# Substitutions in an antibody Fv against a dinitrogenase iron-molybdenum cofactor biosynthesis domain-containing protein

Target, from Desulfovibrionales: MFIELYKFGRIVIQGQTYTRDVKILEGRVVPHWWRESGHRVVLGDIRDLLRTAPEVIVFGMGKPGLMRLDPDVRDYLQREEIETIEQPTAQAMETINSLLQSGRRMAAGIHLTC

Starting Fv, numbered sequentially along each chain: VH: EVQLQQSGAELVKPGASVKLSCTASGFTFTDALIHWVKQRPEQGLEWIGRITPANGHTRYDPKFQGKATITADTSSNSAYLQVSSLTSEDTAVYYCARQLLSNRLMDYWGQGTSVTVSS VL: DIQMTQTTSSLSASLGDRVTISCRASQDILDLVNWYQQKPDGTVKLLIYYADDLFSGVPSRFSGSGSGTDYSLTISNLEQEDVATYFCQQVLPLPTTFGGGTKLEIK

Predicted complex (target, then binder):
């Protein structure tokens, strides 16, 4: 798996274009990541990521990076010793590609817009 | 087939220590975590802790820190539970259970080891 | 720590019955609930994981349901081999915790 391109409002992963927010887990793309609060991630938004027992979760925070983790989410992940990376989505793309090549068990939640 | 074979029953005196073993077969030992669970007579299950054999990392329920020590030996595909300063509260059956690194399932359990602390 | 409560400690039913065992968490646990069967000889087996997923090799008469704080295990068409104690488990956050168990007997 490899992220080929990100621009505002679209991402290309393994030749497939997505125009809504996506997740990555177990080496596959889960399309249409919908959240109750569009710019704030709560625990209910990541339950499927938690099931895969990732070592690290990367959050693509959008462009210019206005999505935020609820403080409860950040605290939960820290207590459970799950590494958390929060980056603007353009930078998160590079981090995700690096982690996929490293063989670490990773998951991601990717916001495509503002 | 996945198996976890536990050591035999123990009768021990208060104040002593006991070391229980759990030997894995039918899977790659370093692809998993090993949990230890305590069950007192006619009681529920209590999680003691777990070990990741590939790197030796452990997590414990705080109630068991200083009381229990979990170790692993990848050359023998075995995990160990040592319980120290034994009291009657430690009389229980102790189970080991496997969890694969990629999920959160304690999917296969050993047969249990009975420990009796008798004065 | 999260408390897992199984208010029914024992249950008696007839062969062929449908039984439901309940489990309540002290807070939302995001469906991170597993169910285990402990036979009278002490043998423990995973039945259901993540609230409603059936583990490999488990008969389809077992099913799980629930969300938030309220979860249940259902056994349809009860068989003699189902005589056991059933435990729910909250999987995350650590420390993982178990319900007190529900002992099922056949009358």

Every structure and binding effect described here is predicted by computation rather than measured.

## Design 1: light D31->L

The starting Fv is the first template, the best design so far. Its light D31, in CDR-L1, forms a salt bridge with target R47. Modeling suggests that with light D31->L the binder loses much of its affinity. Leucine still rests against R47 but cannot balance its charge, which probably explains the loss.

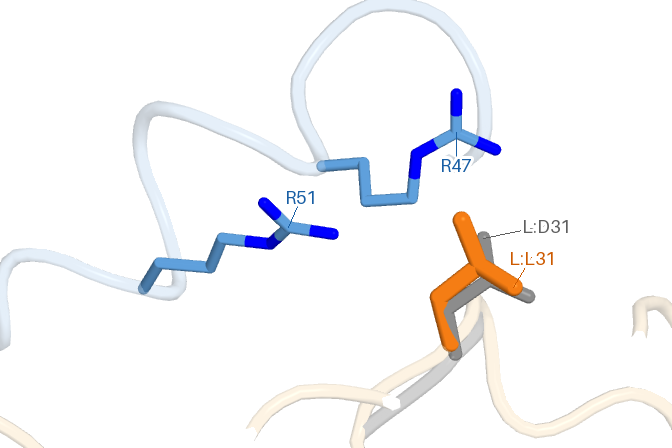
Light D31->L beside target R47 and R51, with the old side chain gray, the new one orange and target residues blue. The close-ups each come from a single predicted structure, whose polar contacts are dashed; the text follows the consensus of the predictions, so the two can differ.

## Design 2: heavy R104->A / light P93->K

Heavy R104, in CDR-H3, hydrogen-bonds to the backbone of target L50 and touches A53. Light P93, in CDR-L3, lies against target Y76 and E80. Compared with the template, this binder shows a large predicted loss of affinity. No reliable complex emerges. Alanine cannot make arginine's hydrogen bond, but either substitution could be responsible.

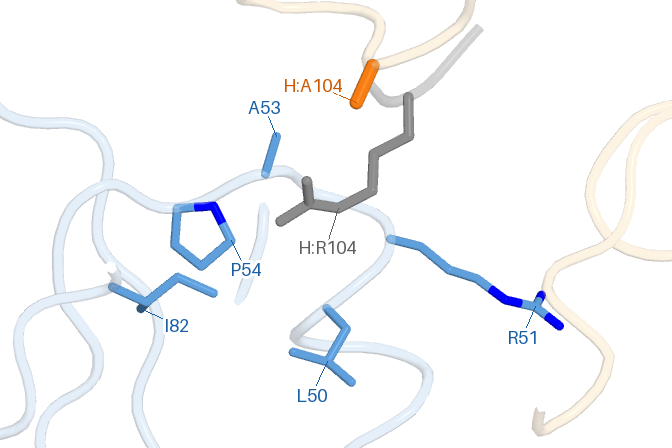
Heavy R104->A laid onto the template's pose, near target L50, R51 and A53.

## Design 3: heavy R59->H / light Y50->A

Heavy R59, in CDR-H2, forms a salt bridge with target E81 and hydrogen-bonds to the R79 backbone. Light Y50, in CDR-L2, leans on target R51 and bonds to its backbone. The pair is predicted to impair binding severely. The binder's placement becomes uncertain, perhaps because histidine is shorter and mostly uncharged, while alanine offers neither ring nor hydroxyl.

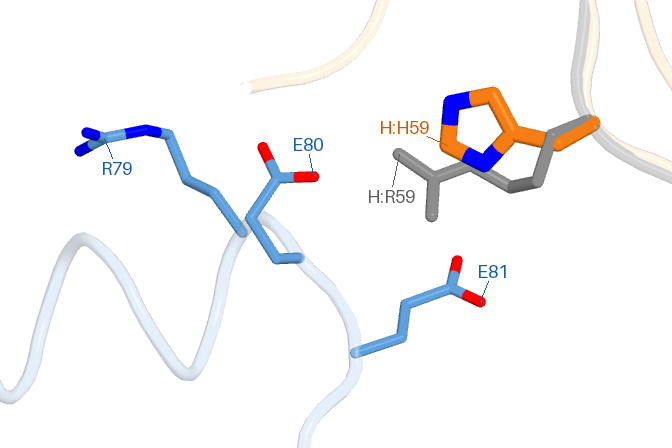
Heavy R59->H laid onto the template's pose, near target R79, E80 and E81.

## Design 4: light Y50->L / L94->Y

Light Y50 engages target R51, and the backbone of light L94, in CDR-L3, hydrogen-bonds to target E80. Relative to the template, these substitutions are expected to be very detrimental to binding. Again the model finds no dependable arrangement. Leucine lacks the hydroxyl of Y50, though the bulkier residue at 94 could also interfere.

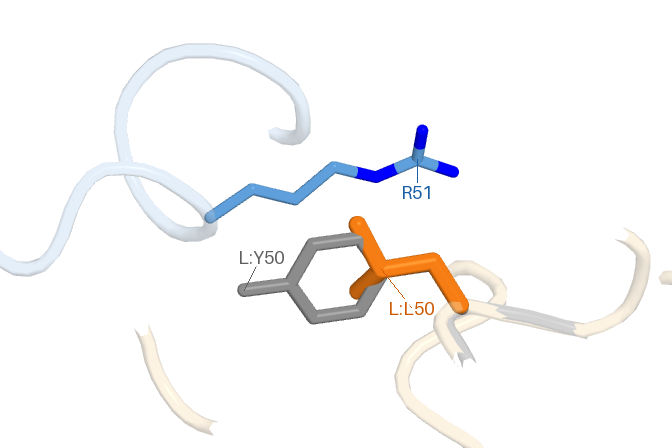
Light Y50->L laid onto the template's pose, beside target R51.

## Design 5: heavy S102->N / light D53->E

Heavy S102, in CDR-H3, only grazes target R51, T52, A53 and R105. Light D53, in CDR-L2, has no lasting target contact. Modeling suggests that the binder gains affinity, and this design becomes the template. Asparagine also brushes target E26, and neighboring heavy L101 now packs against target R105, while light E53 stays out of contact. A better-seated CDR-H3 is plausible, although this design cannot separate the two substitutions.

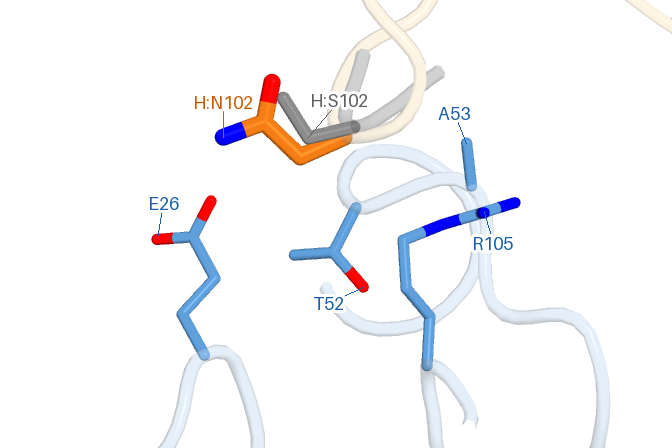
Heavy S102->N among target E26, T52, A53 and R105.

## Design 6: heavy L101->Q / light L92->W

Heavy L101 touches target R105 and hydrogen-bonds to it through its own backbone. Light L92, in CDR-L3, sits against target Y76 and E80. Compared with the template, this binder shows a steep drop in predicted affinity. Yet glutamine adds a hydrogen bond to R105, tryptophan extends to target L43 and L50, and heavy R104 gains a salt bridge with E80. These contacts do not explain the result, so a busier interface need not be a better one.

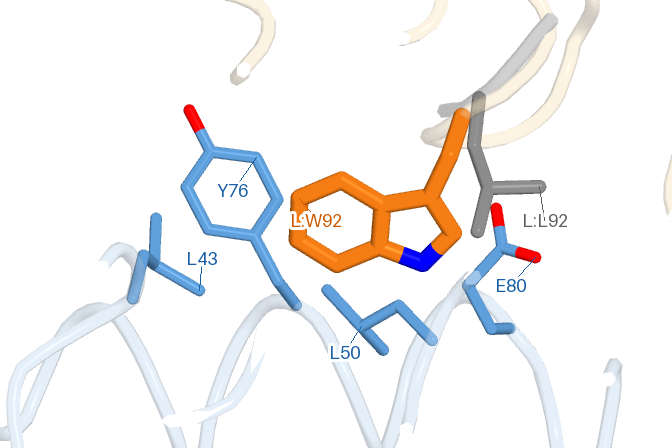
Light L92->W among target L43, L50, Y76 and E80.

## Design 7: heavy L33->A / light L32->F

Heavy L33, in CDR-H1, makes no stable target contact, and light L32, in CDR-L1, only skims target L50, R51 and Y76. The pair is predicted to improve binding and is carried forward. Phenylalanine settles against target R47, L50 and R51, while heavy A33 remains out of contact. Heavy N102 now hydrogen-bonds to target E26, and light L92 reaches L50. A flat ring plausibly suits this patch of leucine and long arginine side chains, though A33 could contribute indirectly.

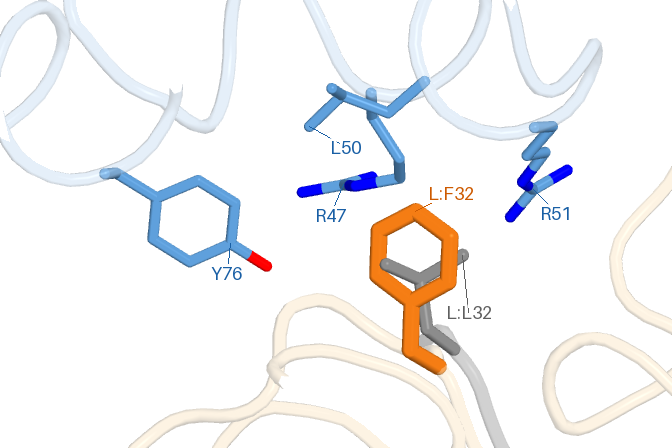
Light L32->F with target R47, L50, R51 and Y76.

## Design 8: light D31->P / F32->V

Light D31 pairs with target R47, and light F32 covers R47, L50 and R51. Relative to the template, these substitutions are expected to be highly detrimental to binding. The complex cannot be modeled with confidence. Proline removes the charge and constrains the loop, and valine is probably too short to replace the ring.

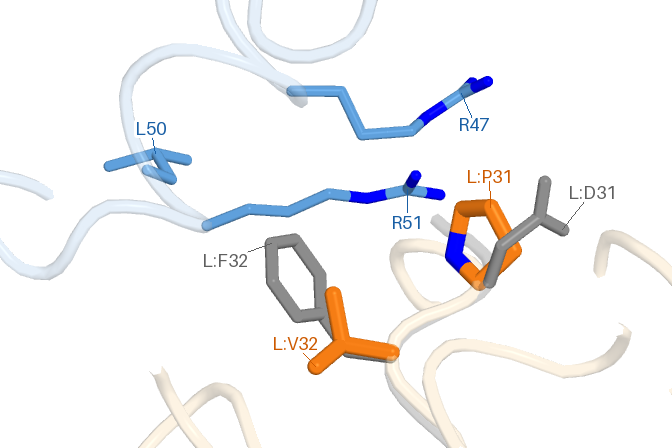
Light D31->P / F32->V laid onto the template's pose, near target R47, L50 and R51.

## Design 9: light D31->E / F32->E

Here glutamates replace both the aspartate facing target R47 and the ring over R47, L50 and R51. Modeling suggests a large loss of affinity. Light E31 keeps the salt bridge and E32 forms one with R51, but position 32 no longer packs against L50. Heavy R104 loses its bond to the L50 backbone, and heavy N102 its bond to target E26. Charge pairing apparently cannot make up for the lost nonpolar contact and the CDR-H3 changes.

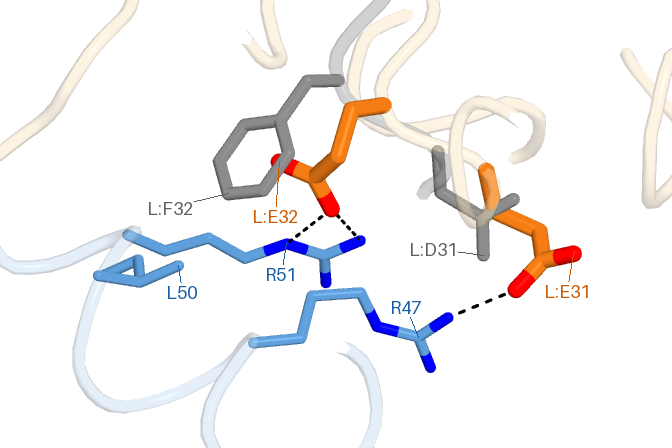
Light D31->E / F32->E with target R47, L50 and R51.

## Design 10: heavy R59->N / R104->V

Heavy R59 engages target E81 and the R79 backbone, while heavy R104 bonds to the backbone of target L50. Compared with the template, this binder shows much weaker predicted affinity. No trustworthy pose is found, possibly because both replacements lack arginine's reach and charge.

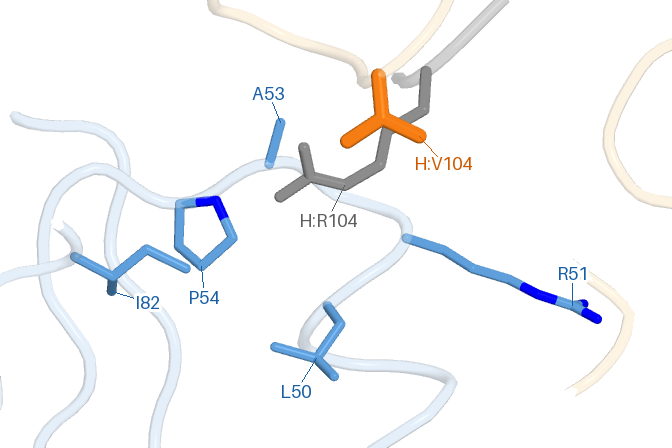
Heavy R104->V near target L50, R51 and A53.

## Design 11: heavy Q99->R

Heavy Q99, in CDR-H3, has no persistent contact with the target. Heavy Q99->R makes little difference to predicted binding, and the template stays. Arginine just reaches target A53 and heavy R104 gains contact with R51, but heavy L101 loses its packing against R105 and heavy N102 its bond to E26. These changes may roughly cancel.

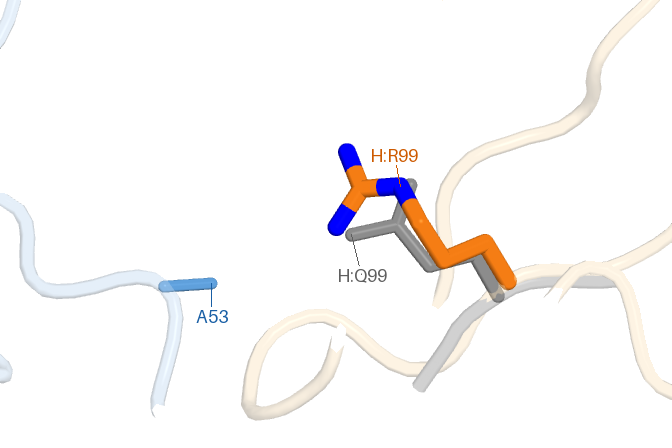
Heavy Q99->R near target A53.

## Design 12: heavy N102->S

Heavy N102 hydrogen-bonds to target E26, and this substitution restores the original serine. Relative to the template, it is expected to be detrimental to binding. The shorter serine misses E26, and heavy L101 no longer packs against target R105. Because the change is made alone, it supports a role for asparagine in the gain of design 5.

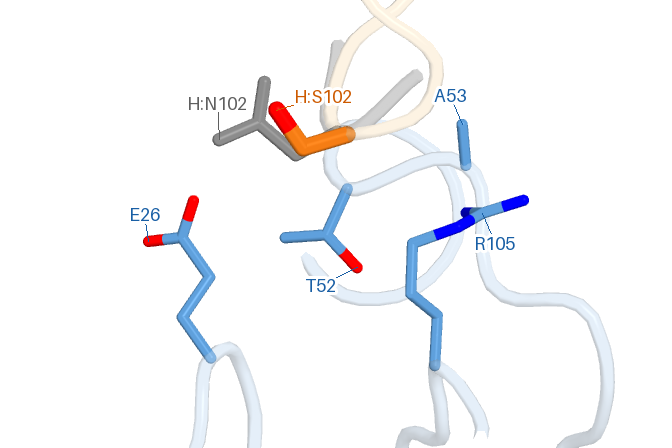
Heavy N102->S among target E26, T52, A53 and R105.

## Design 13: heavy R59->Y / R104->L

Larger uncharged residues than those of design 10 now replace the arginines that bond to target E81 and the backbones of R79 and L50. Modeling suggests that the binder loses a great deal of affinity. Tyrosine rests on R79 and leucine on target E80, without the arginines' polar bonds. Heavy H57 also releases E81, and heavy N102 releases E26. Bulk seems a poor replacement for this hydrogen-bond network.

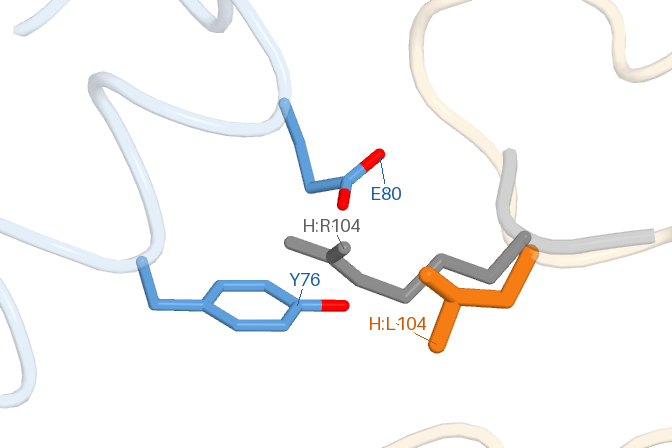
Heavy R104->L near target Y76 and E80, with the old binder laid onto the new pose.

## Design 14: heavy N102->S / light F32->L

Heavy N102, bonded to target E26, and light F32, covering target R47, L50 and R51, both revert. Compared with the template, this binder shows a predicted loss of affinity. Both restored residues touch the target only lightly, and light L92 loses L50. Serine alone already lowers predicted affinity, so the leucine's share is unclear.

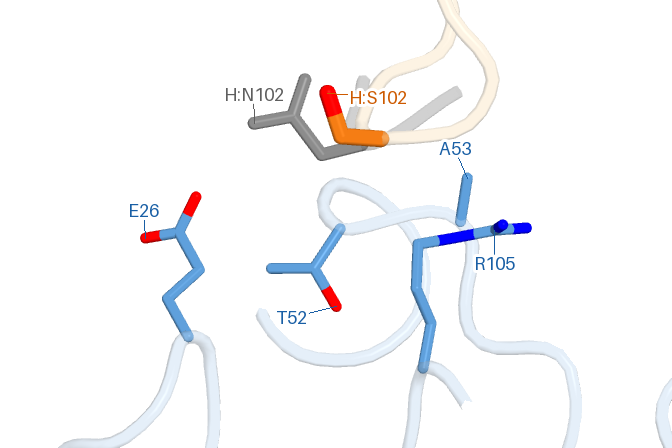
Heavy N102->S near target E26, T52, A53 and R105.

## Design 15: light P93->T

In the current template, light P93 lies against target Y76. Light P93->T is predicted to improve binding, and it enters the template. Threonine keeps that contact, and the new interactions appear elsewhere. Heavy R59 bonds to the backbone of target E80, while heavy R104 packs against L50 and bonds to Y76. Removing proline's constraint may let both arginines settle better. This apparently outweighs the loss of the heavy N102 bond to E26 and of packing against target A53 and R105.

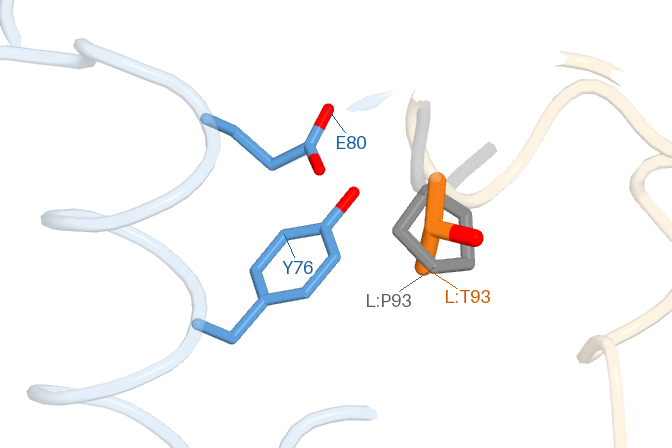
Light P93->T beside target Y76 and E80.

## Design 16: light D31->Q / F32->Q

Neutral amides replace light D31, the partner of target R47, and light F32, which covers R47, L50 and R51. Relative to the template, the pair is expected to be detrimental to binding. Both glutamines merely brush the target, although light L30 gains contact with R47. The missing charge and ring probably account for the decline.

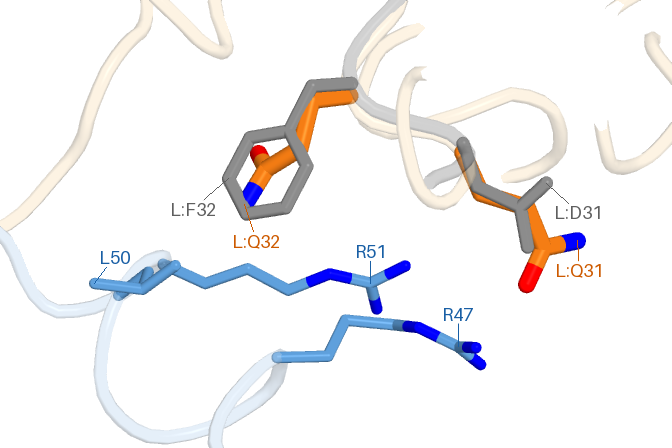
Light D31->Q / F32->Q with target R47, L50 and R51.

## Design 17: light L30->H / Y50->D

Light L30, in CDR-L1, rests on target L43 and G44, and light Y50 lies along target R51 and bonds to its backbone. Modeling suggests that the binder loses affinity. Histidine keeps only L43, aspartate trades the backbone bond for a salt bridge with R51, and heavy R104 loses its bond to target Y76. As in design 9, an acid facing R51 does not seem to compensate for what is removed.

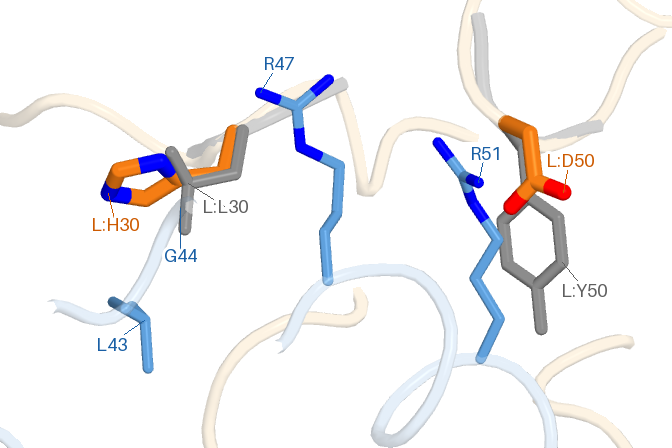
Light L30->H / Y50->D with target L43, G44, R47 and R51.

## Design 18: heavy N102->S / light F32->E

Heavy N102 now only grazes target E26 and the residues around A53, while light F32 still covers target R47, L50 and R51. Compared with the template, this binder shows a large predicted loss of affinity. Its position on the target is unresolved. Serine alone was less costly in an earlier template, so glutamate at 32 probably adds to the damage.

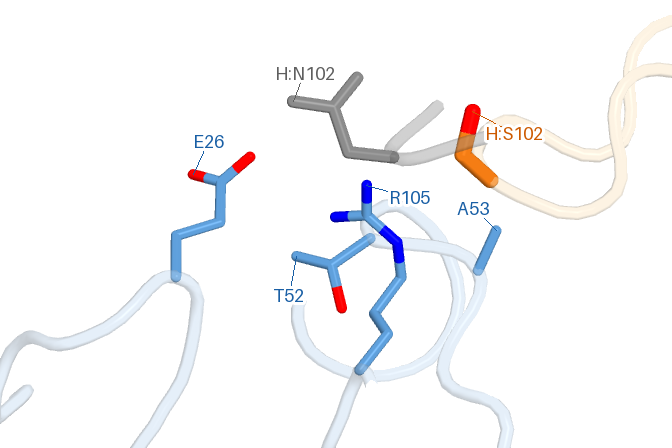
Heavy N102->S shown with target E26, T52, A53 and R105.

## The final design

Design 15 is the best overall, with a confidently modeled interface and much stronger predicted binding than the starting Fv. It carries heavy L33->A / S102->N and light L32->F / D53->E / P93->T.

Final sequence: VH: EVQLQQSGAELVKPGASVKLSCTASGFTFTDAAIHWVKQRPEQGLEWIGRITPANGHTRYDPKFQGKATITADTSSNSAYLQVSSLTSEDTAVYYCARQLLNNRLMDYWGQGTSVTVSS VL: DIQMTQTTSSLSASLGDRVTISCRASQDILDFVNWYQQKPDGTVKLLIYYADELFSGVPSRFSGSGSGTDYSLTISNLEQEDVATYFCQQVLTLPTTFGGGTKLEIK

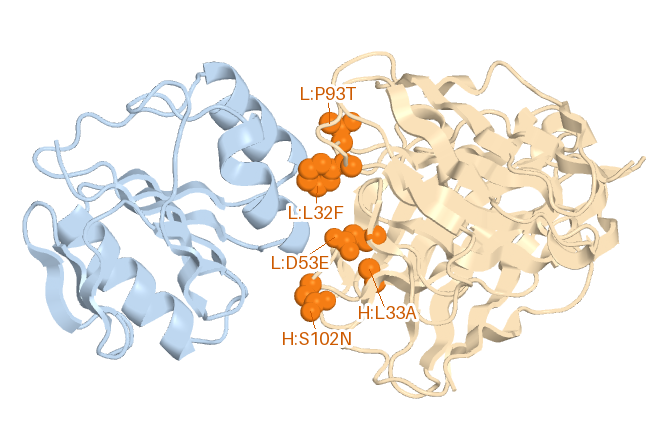
The final complex, with the target pale blue, the binder pale orange and side chains that differ from the start as orange spheres.

## What this target wants from a binder

Along the target helix bearing R47, L50 and R51, the predictions favor aspartate at light 31 for the salt bridge, phenylalanine at light 32 for packing, and tyrosine at light 50 to reach the R51 backbone. Leucines at light 30 and 92 cover target L43, with the latter also meeting Y76.

They also favor long, positively charged hydrogen-bond donors at heavy 59 and 104. R59 engages target E81, helped by heavy H57, and the R79 and E80 backbones, while R104 links target L50 and Y76. Backbone bonds from heavy L101 to target R105 and from light L94 to E80 complete the interface. Single substitutions support threonine over proline at light 93 and asparagine over serine at heavy 102. Heavy A33 and light E53 have no demonstrated role of their own.

The predictions argue against neutralizing light D31, replacing the heavy arginines with uncharged residues, and exchanging the light-chain rings for small or polar side chains, even acids that pair with target R51. Most of these changes appear only in pairs, so their individual costs remain uncertain.